Q: The target is a nuclear transport factor 2 family protein from Vibrio cholerae.

Target sequence: MYDNLLYQKTKKYVEYFDRKDLDAIKSLLSESFKLIDPSVELVGKDKVLSYINEIFESVDKFGFKAVNVFVFHRVSVIEFKLTLGDTEIVGADIIDWDHQNKMKEMRAYLYQTAVYE

Starting antibody Fv, numbered sequentially along each chain: VH: QVQLVQSGGGVVQPRRSLRLSCAASGFTFSDYGMHWVRQAPGKGLEWVAVIWADGSKKYYADSVKGRFTVSRDNSKNTLYLQMNSLRAEDTSVYYCARGLGPEDDNELLIRAMATWGQGTLVTVSS VL: QPVLTQPPSASGSPGQRVTISCSGSSSNTVILLVNWYQQLPGTAPKLLIYSSKKRPSGVPDRFSGSKSGTSASLAISGLQSEDEAVYYCAALLFGVRSPQVFGGGTKLTVL

Predicted complex (target, then binder):
């Protein structure tokens, strides 16, 4: 359990996101925090928080649960289930932490039914 | 007043090239992200390309990627679309459009196209 | 196929309320943000609604937008003859890397 601090902060992020607590999420982010997900690539804490708020406001039924949390050095991985209305999305968040123990970058990967063609 | 004035359209043969221009006035051009949108005769709108205010990011629809290049000259307040390897299915009215506001370095806000040019017709036929 | 589906047509009488839907093409498609455009015959599109429910200056408050999950709606109350146009949604979809996706458009006829 030598990465316990970042493991606990990662679990807190899951809790904060699940309850739509933007101020608590903000406290975990570096000023230059970068989010890469399938839809966007955003740089800057306030821009990312605005995007997260659009996700929170997109549906009435919302939830975010960790299936697993792994931490290795300064990297967290969250295997998650995301509830957006009647849709459940599974995926993984990869989080790089800076030396001030703030989130520096998140790369989000979603599992979705792909309809190509 | 805020205006986007387009030029450069016309009739062109397949596999040839054409450059569209969009001249901006009435606002600080360098503060705004810019788009190209096309509409084939009798059809709906299709987004073509976007370029950030400083030119740092460019994105293209898959239908034109590798053939079209969006660019801007902020010193001339002009947006360009270079169209190479033209095909019959590129026949459309092409519109330039300005993103919502000076904060359009945010991907969410740049997507709203607040001001549009008058459109210019490009016909690709032999 | 287009990622966003709109009914190809809609109609209403003056004074009535009409809604135009815009939905993702699969049950896993969540609309994060939608913009609406009005295109009068022979003219360039005009931004009608941005950020799902906000109106630009000069757009009457009888135009309103909403979204929920995989669907978005444009509502026009107090329908007027000048509202006869084609209406396009354009959306940011969760999980889809697309700079701008338009729906197919809905031709509104005022009867």

A: The structures and binding outcomes here are all predictions, with no experimental measurements behind them.

Q: Heavy-chain L108, in CDR-H3, rests against target Y51. What does L108D do?

A: Predicted binding is essentially unchanged, so the starting design remains the incumbent. The aspartate finds no lasting partner, and heavy-chain E107 leaves target V40. Apparently this leucine contributes little here.

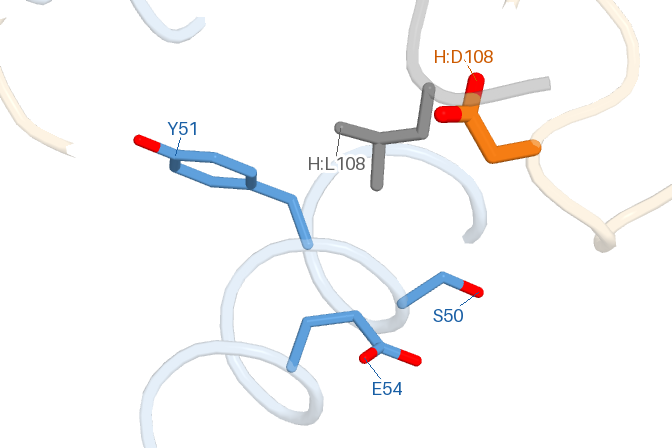
Heavy-chain L108D beside target S50, Y51 and E54, with old side chains gray, new ones orange and target residues blue. Only one of the repeated predictions is pictured each time, with dashes for its possible hydrogen bonds; the text follows the consensus of the predictions, so the two can differ.

Q: In CDR-L3, light-chain F94 contacts target L82, L84, I89 and L110, G95 hydrogen-bonds to S39 through its backbone, and R97 touches P38. What about F94W, G95Y and R97N together?

A: The mutant scores level with the incumbent and is set aside. The pose moves: W94 trades target L82 and L84 for P38 and S39, Y95 reaches P38 and L110, and N97 loses contact. Gains and losses may cancel.

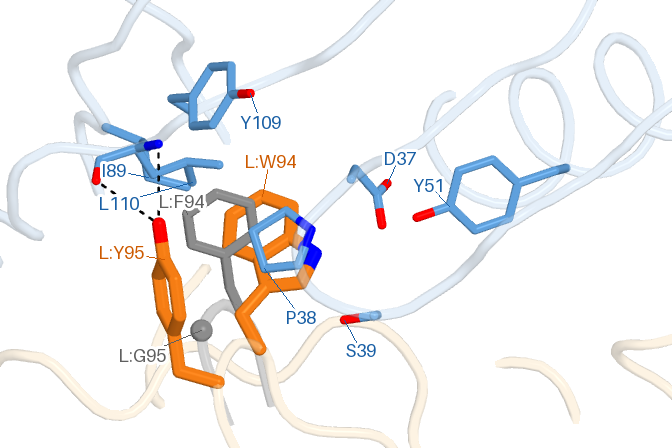
Light-chain F94W and G95Y near target P38, S39, I89 and L110.

Q: Light-chain L32, in CDR-L1, lies against target Y51 and I55. How does L32R fare?

A: It is predicted to diminish binding and is dropped. No reliable placement emerges; a long, charged side chain probably suits these hydrophobic neighbors poorly.

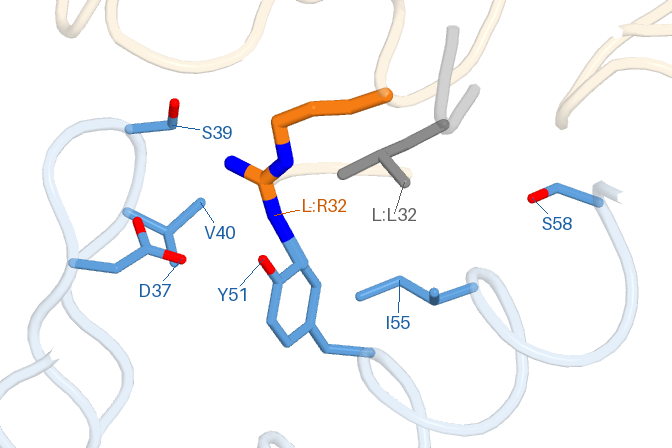
Light-chain L32R near target Y51, I55 and S58.

Q: What if heavy-chain L108M, at the target Y51 contact, joins light-chain V96I, where valine grazes target P38 and S39?

A: Expected affinity holds steady, and the incumbent stays. Methionine keeps the Y51 contact, while I96 makes a backbone hydrogen bond to S39. Both edits conserve hydrophobic character, which may explain the tolerance.

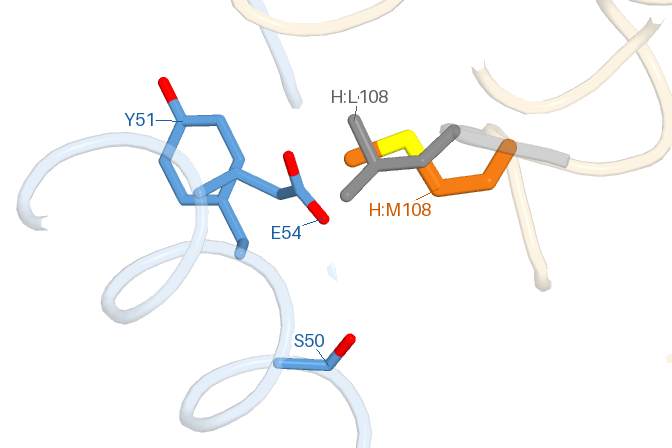
Heavy-chain L108M beside target S50, Y51 and E54.

Q: Consider heavy-chain L108G with light-chain L32E and L92V. All three leucines meet target Y51, L92 only faintly; L32 also contacts I55, and L92 brushes S39 and V40.

A: This mutant scores far below the incumbent and is discarded. Its binding geometry is uncertain. Stripping hydrophobic surface from around Y51 while adding a charge could be responsible, though no single edit can be blamed.

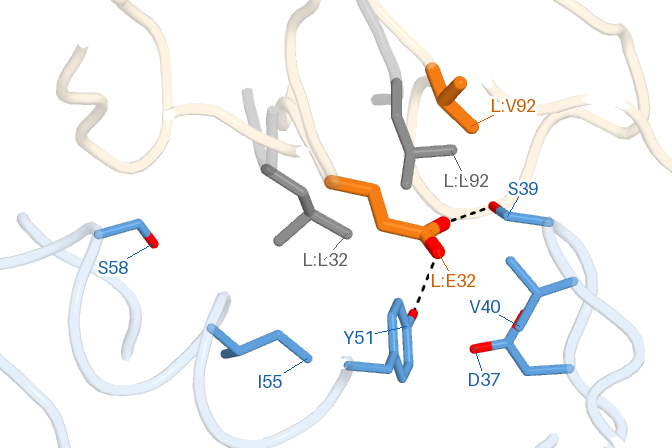
Light-chain L32E and L92V near target S39, V40, Y51 and I55.

Q: In CDR-H3, heavy-chain D104 has no stable contact, and R111 just skims target S39 and V40. What do D104G and R111Y bring?

A: The pair is predicted to boost binding and becomes the incumbent. G104 only grazes target K47, and Y111 has no persistent partner. Elsewhere, heavy-chain K57 hydrogen-bonds to the target E41 backbone and N106 to E54, although D105 nears the like-charged D46 and some earlier contacts lapse. The benefit may be indirect, through loop shape.

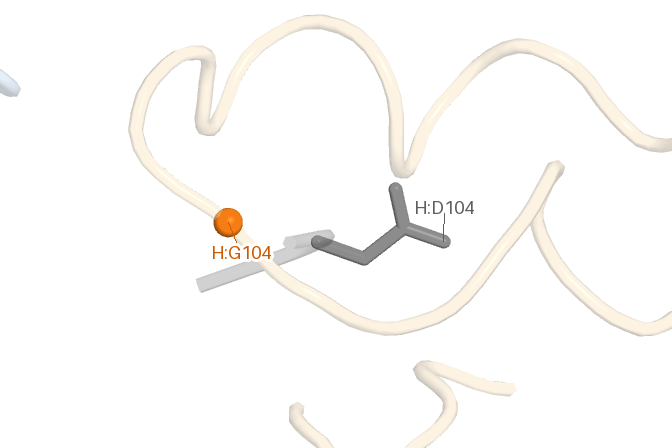
Heavy-chain D104G, with no target residue close enough to draw.

Q: Light-chain L32 now contacts target E54 and I55. What happens with L32V?

A: Affinity is expected to fall, so leucine stays. Valine meets Y51 and I55 in a shifted pose. New salt bridges form, but the hydrogen bonds just gained by heavy-chain K57 and N106 vanish, perhaps the costlier change.

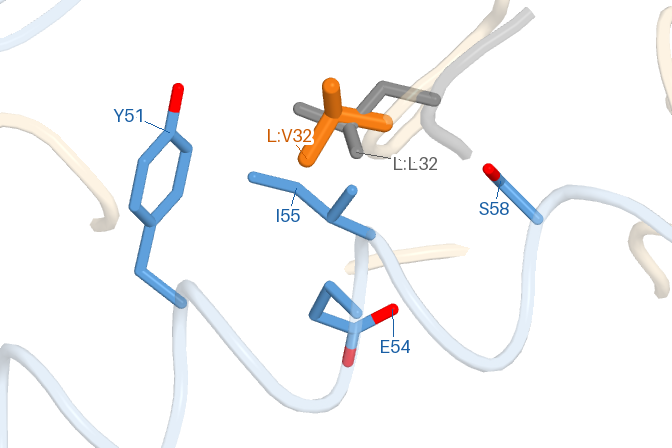
Light-chain L32V among target Y51, E54, I55 and S58.

Q: Suppose light-chain L32V comes with L92F and F94Y. L32 touches target E54 and I55, L92 has no regular partner, and F94 sits against I55, L82, L84 and I89.

A: The trio is expected to enhance affinity greatly, and all three edits carry forward. F92 presses against target S39 and Y51, Y94 adds Y51 and L110 to its contacts, and V32 retains E54. Since L32V alone scores lower, fuller aromatic packing probably drives the gain, though the edits may depend on each other.

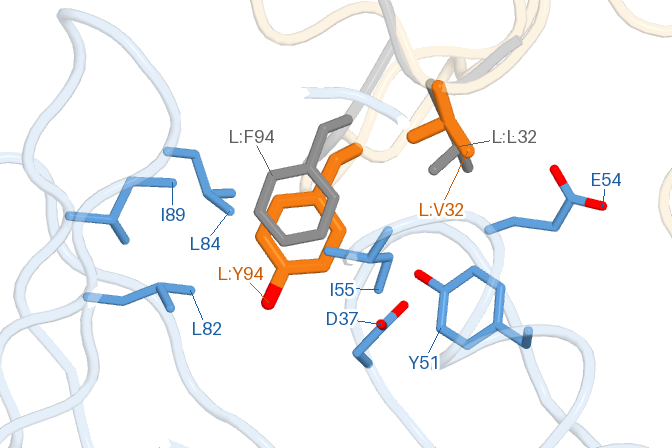
Light-chain F94Y and L32V near target Y51, E54, I55, L82, L84 and I89.

Q: The backbone of light-chain V96 hydrogen-bonds to target S39. What about V96G?

A: It scores below the incumbent and is not kept. The bond survives, so contacts do not explain the loss; glycine may loosen the loop.

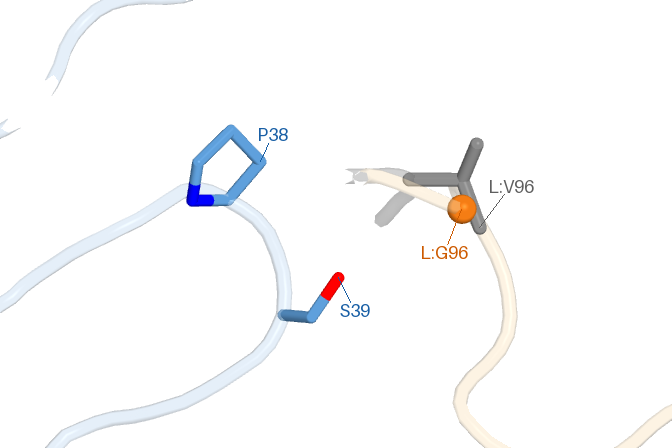
Light-chain V96G beside target P38 and S39.

Q: Light-chain R97 makes only glancing contact with target P38. What does reversing its charge with R97D do?

A: Predicted binding improves, making this the incumbent. Aspartate is equally peripheral, but in CDR-H2, heavy-chain W52, K57 and Y59 gain packing against target L42, E41 and S39, respectively. How the edit produces this is unclear.

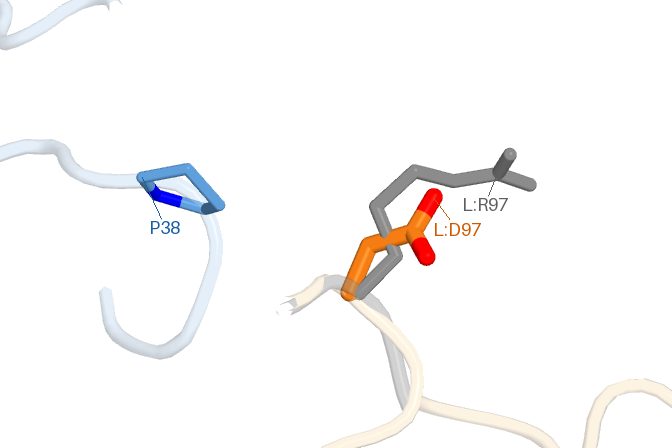
Light-chain R97D beside target P38.

Q: Light-chain Y94 nestles among target Y51, I55, L82, L84, I89 and L110. How does Y94H compare?

A: It is predicted to diminish binding sharply, so tyrosine stays. The complex cannot be modelled with confidence. Histidine is probably too small and polar for this hydrophobic pocket.

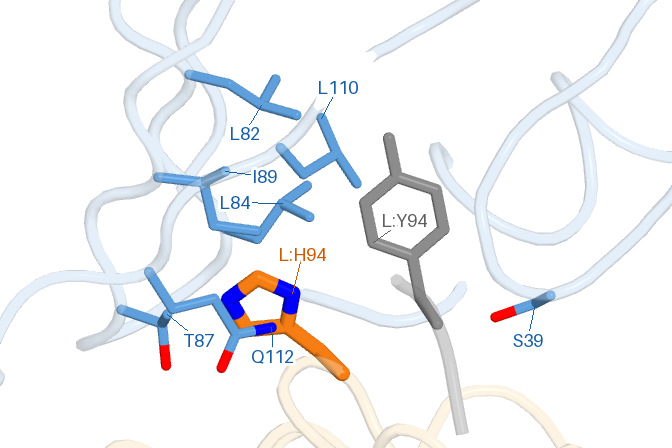
Light-chain Y94H near target L82, L84, I89 and L110.

Q: Heavy-chain Y59 leans on target S39 and hydrogen-bonds to the E41 backbone. And Y59F?

A: The two designs score alike, leaving the incumbent in place. Phenylalanine loses the bond but contacts S39 and V40, suggesting the hydroxyl is dispensable.

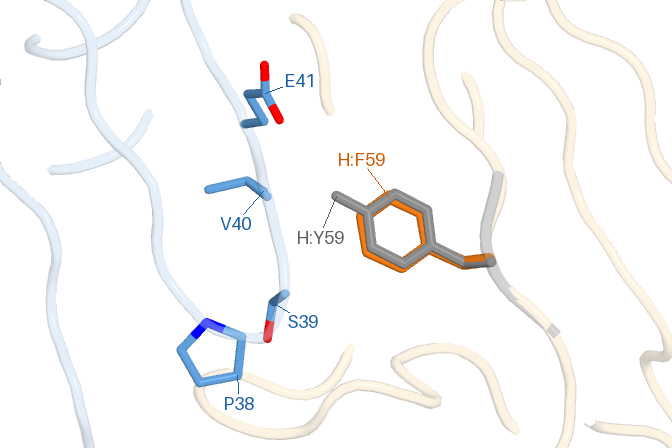
Heavy-chain Y59F beside target S39, V40 and E41.

Q: Light-chain S27, in CDR-L1, touches target V115 and makes a backbone hydrogen bond to T87. What follows from S27H?

A: No clear change in affinity is predicted, and serine remains. Histidine keeps V115 without the T87 bond, which seems to matter little.

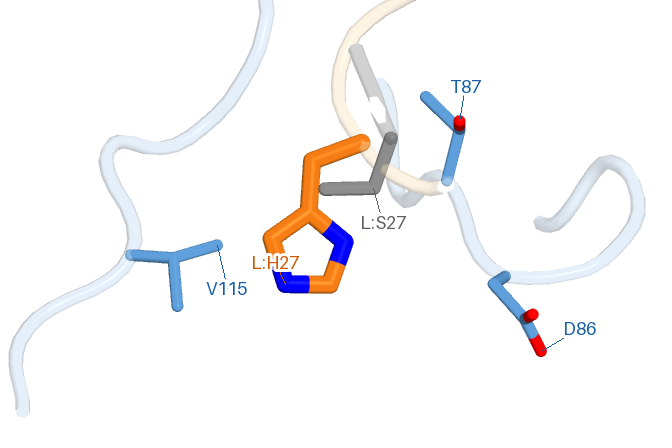
Light-chain S27H near target D86, T87 and V115.

Q: Heavy-chain D105 lies against target K47 and the like-charged D46. What if D105Y accompanies light-chain S27G, at the T87 and V115 contact, and I31V, which grazes target S58?

A: The mutant scores about even and is not adopted. Y105 keeps both neighbors without the charge repulsion, G27 retains only T87, and V31 still skims S58. Heavy-chain Y59 loses its E41 bond. Small effects may offset one another.

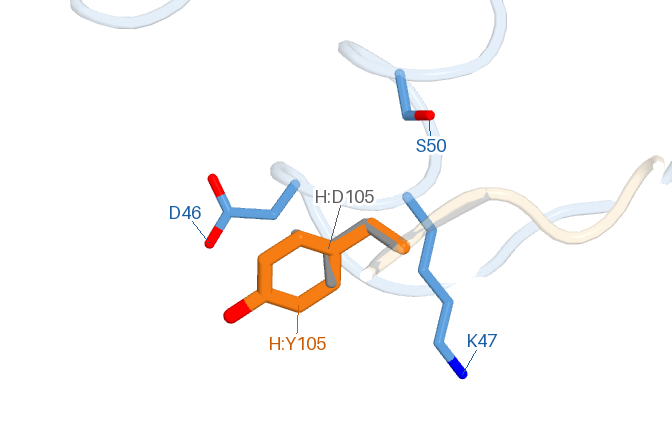
Heavy-chain D105Y near target D46, K47 and S50.

Q: Light-chain F92 covers target S39, V40 and Y51. What is the effect of F92V?

A: It is expected to reduce affinity greatly, so phenylalanine stays. Valine makes no sustained contact, light-chain L93 loses its backbone bond to S39, and heavy-chain D105 leaves target D46 and K47. The ring likely spans a gap that valine cannot, steadying its neighbors too.

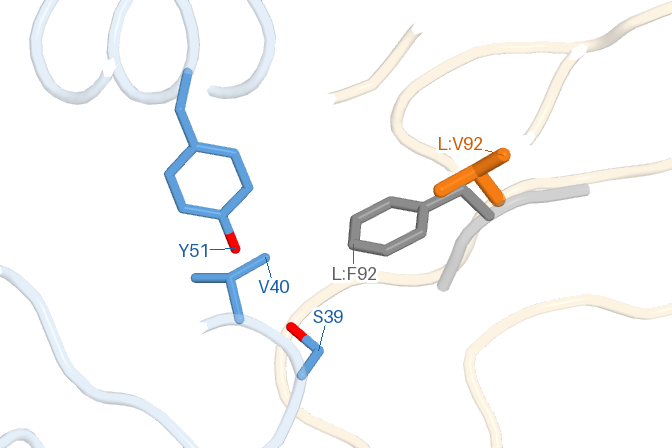
Light-chain F92V beside target S39, V40 and Y51.

Q: Light-chain L93 bonds to target S39 through its backbone, and Y94 occupies the hydrophobic pocket. What about L93N with Y94D?

A: Predicted binding drops steeply, and both edits are discarded. No trustworthy arrangement is found. Placing a charge in that pocket is a likely cause, consistent with Y94H, though L93N may contribute.

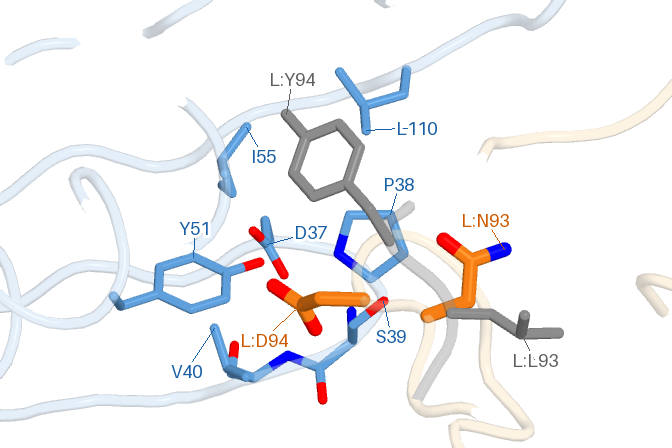
Light-chain Y94D and L93N near target S39, Y51, I55 and L110.

Q: Heavy-chain N106 hydrogen-bonds to target E54, light-chain I31 brushes S58, and light-chain P99 rests on S39. How do N106H, I31T and P99T fare together?

A: They score far below the incumbent, which stays. The placement is too uncertain to read contacts from. Disturbing the E54 bond or losing proline's rigidity could matter, but the effects cannot be separated.

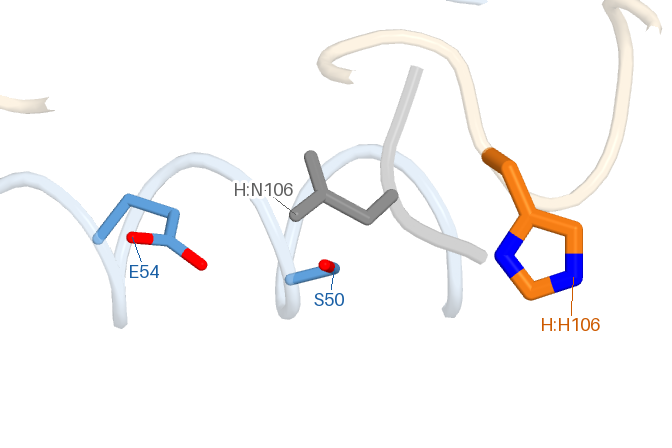
Heavy-chain N106H near target S50 and E54.

Q: Which design is best overall?

A: The one carrying heavy-chain D104G and R111Y with light-chain L32V, L92F, F94Y and R97D. It scores far above the start, with a confidently predicted interface.

Its sequence: VH: QVQLVQSGGGVVQPRRSLRLSCAASGFTFSDYGMHWVRQAPGKGLEWVAVIWADGSKKYYADSVKGRFTVSRDNSKNTLYLQMNSLRAEDTSVYYCARGLGPEGDNELLIYAMATWGQGTLVTVSS VL: QPVLTQPPSASGSPGQRVTISCSGSSSNTVIVLVNWYQQLPGTAPKLLIYSSKKRPSGVPDRFSGSKSGTSASLAISGLQSEDEAVYYCAAFLYGVDSPQVFGGGTKLTVL

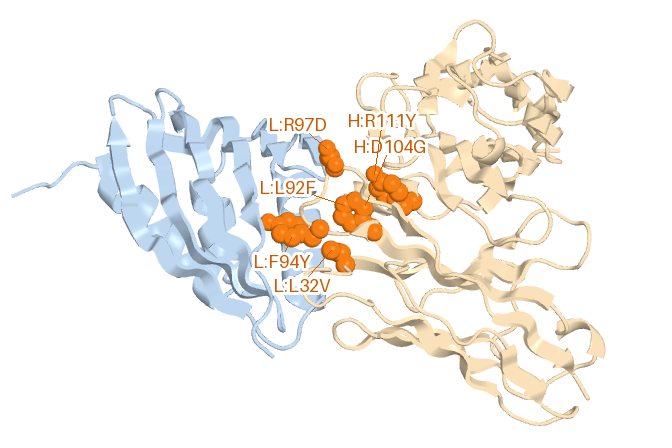
The final complex, with the target pale blue, the binder pale orange and side chains that differ from the start as orange spheres.

Q: What does this target want from a binder?

A: The predictions chiefly favor two aromatic anchors in CDR-L3. Light-chain 94 needs a large ring, tyrosine in the best design, against target Y51, I55, L82, L84, I89 and L110. Light-chain 92 favors phenylalanine across S39, V40 and Y51. The backbone of light-chain 93, 95 and 96 holds target S39, while heavy-chain CDR-H2 meets E41 and L42, and CDR-H3 meets K47, Y51 and E54.

They also favor a hydrophobic residue at light-chain 32, aspartate over arginine at light-chain 97, and heavy-chain G104 and Y111 as a pair. Heavy-chain 59 and 108 and light-chain 27 tolerate the single edits tried. The changes to avoid are a small polar or charged side chain at light-chain 94, shrinking 92, a charge at 32 and glycine at 96.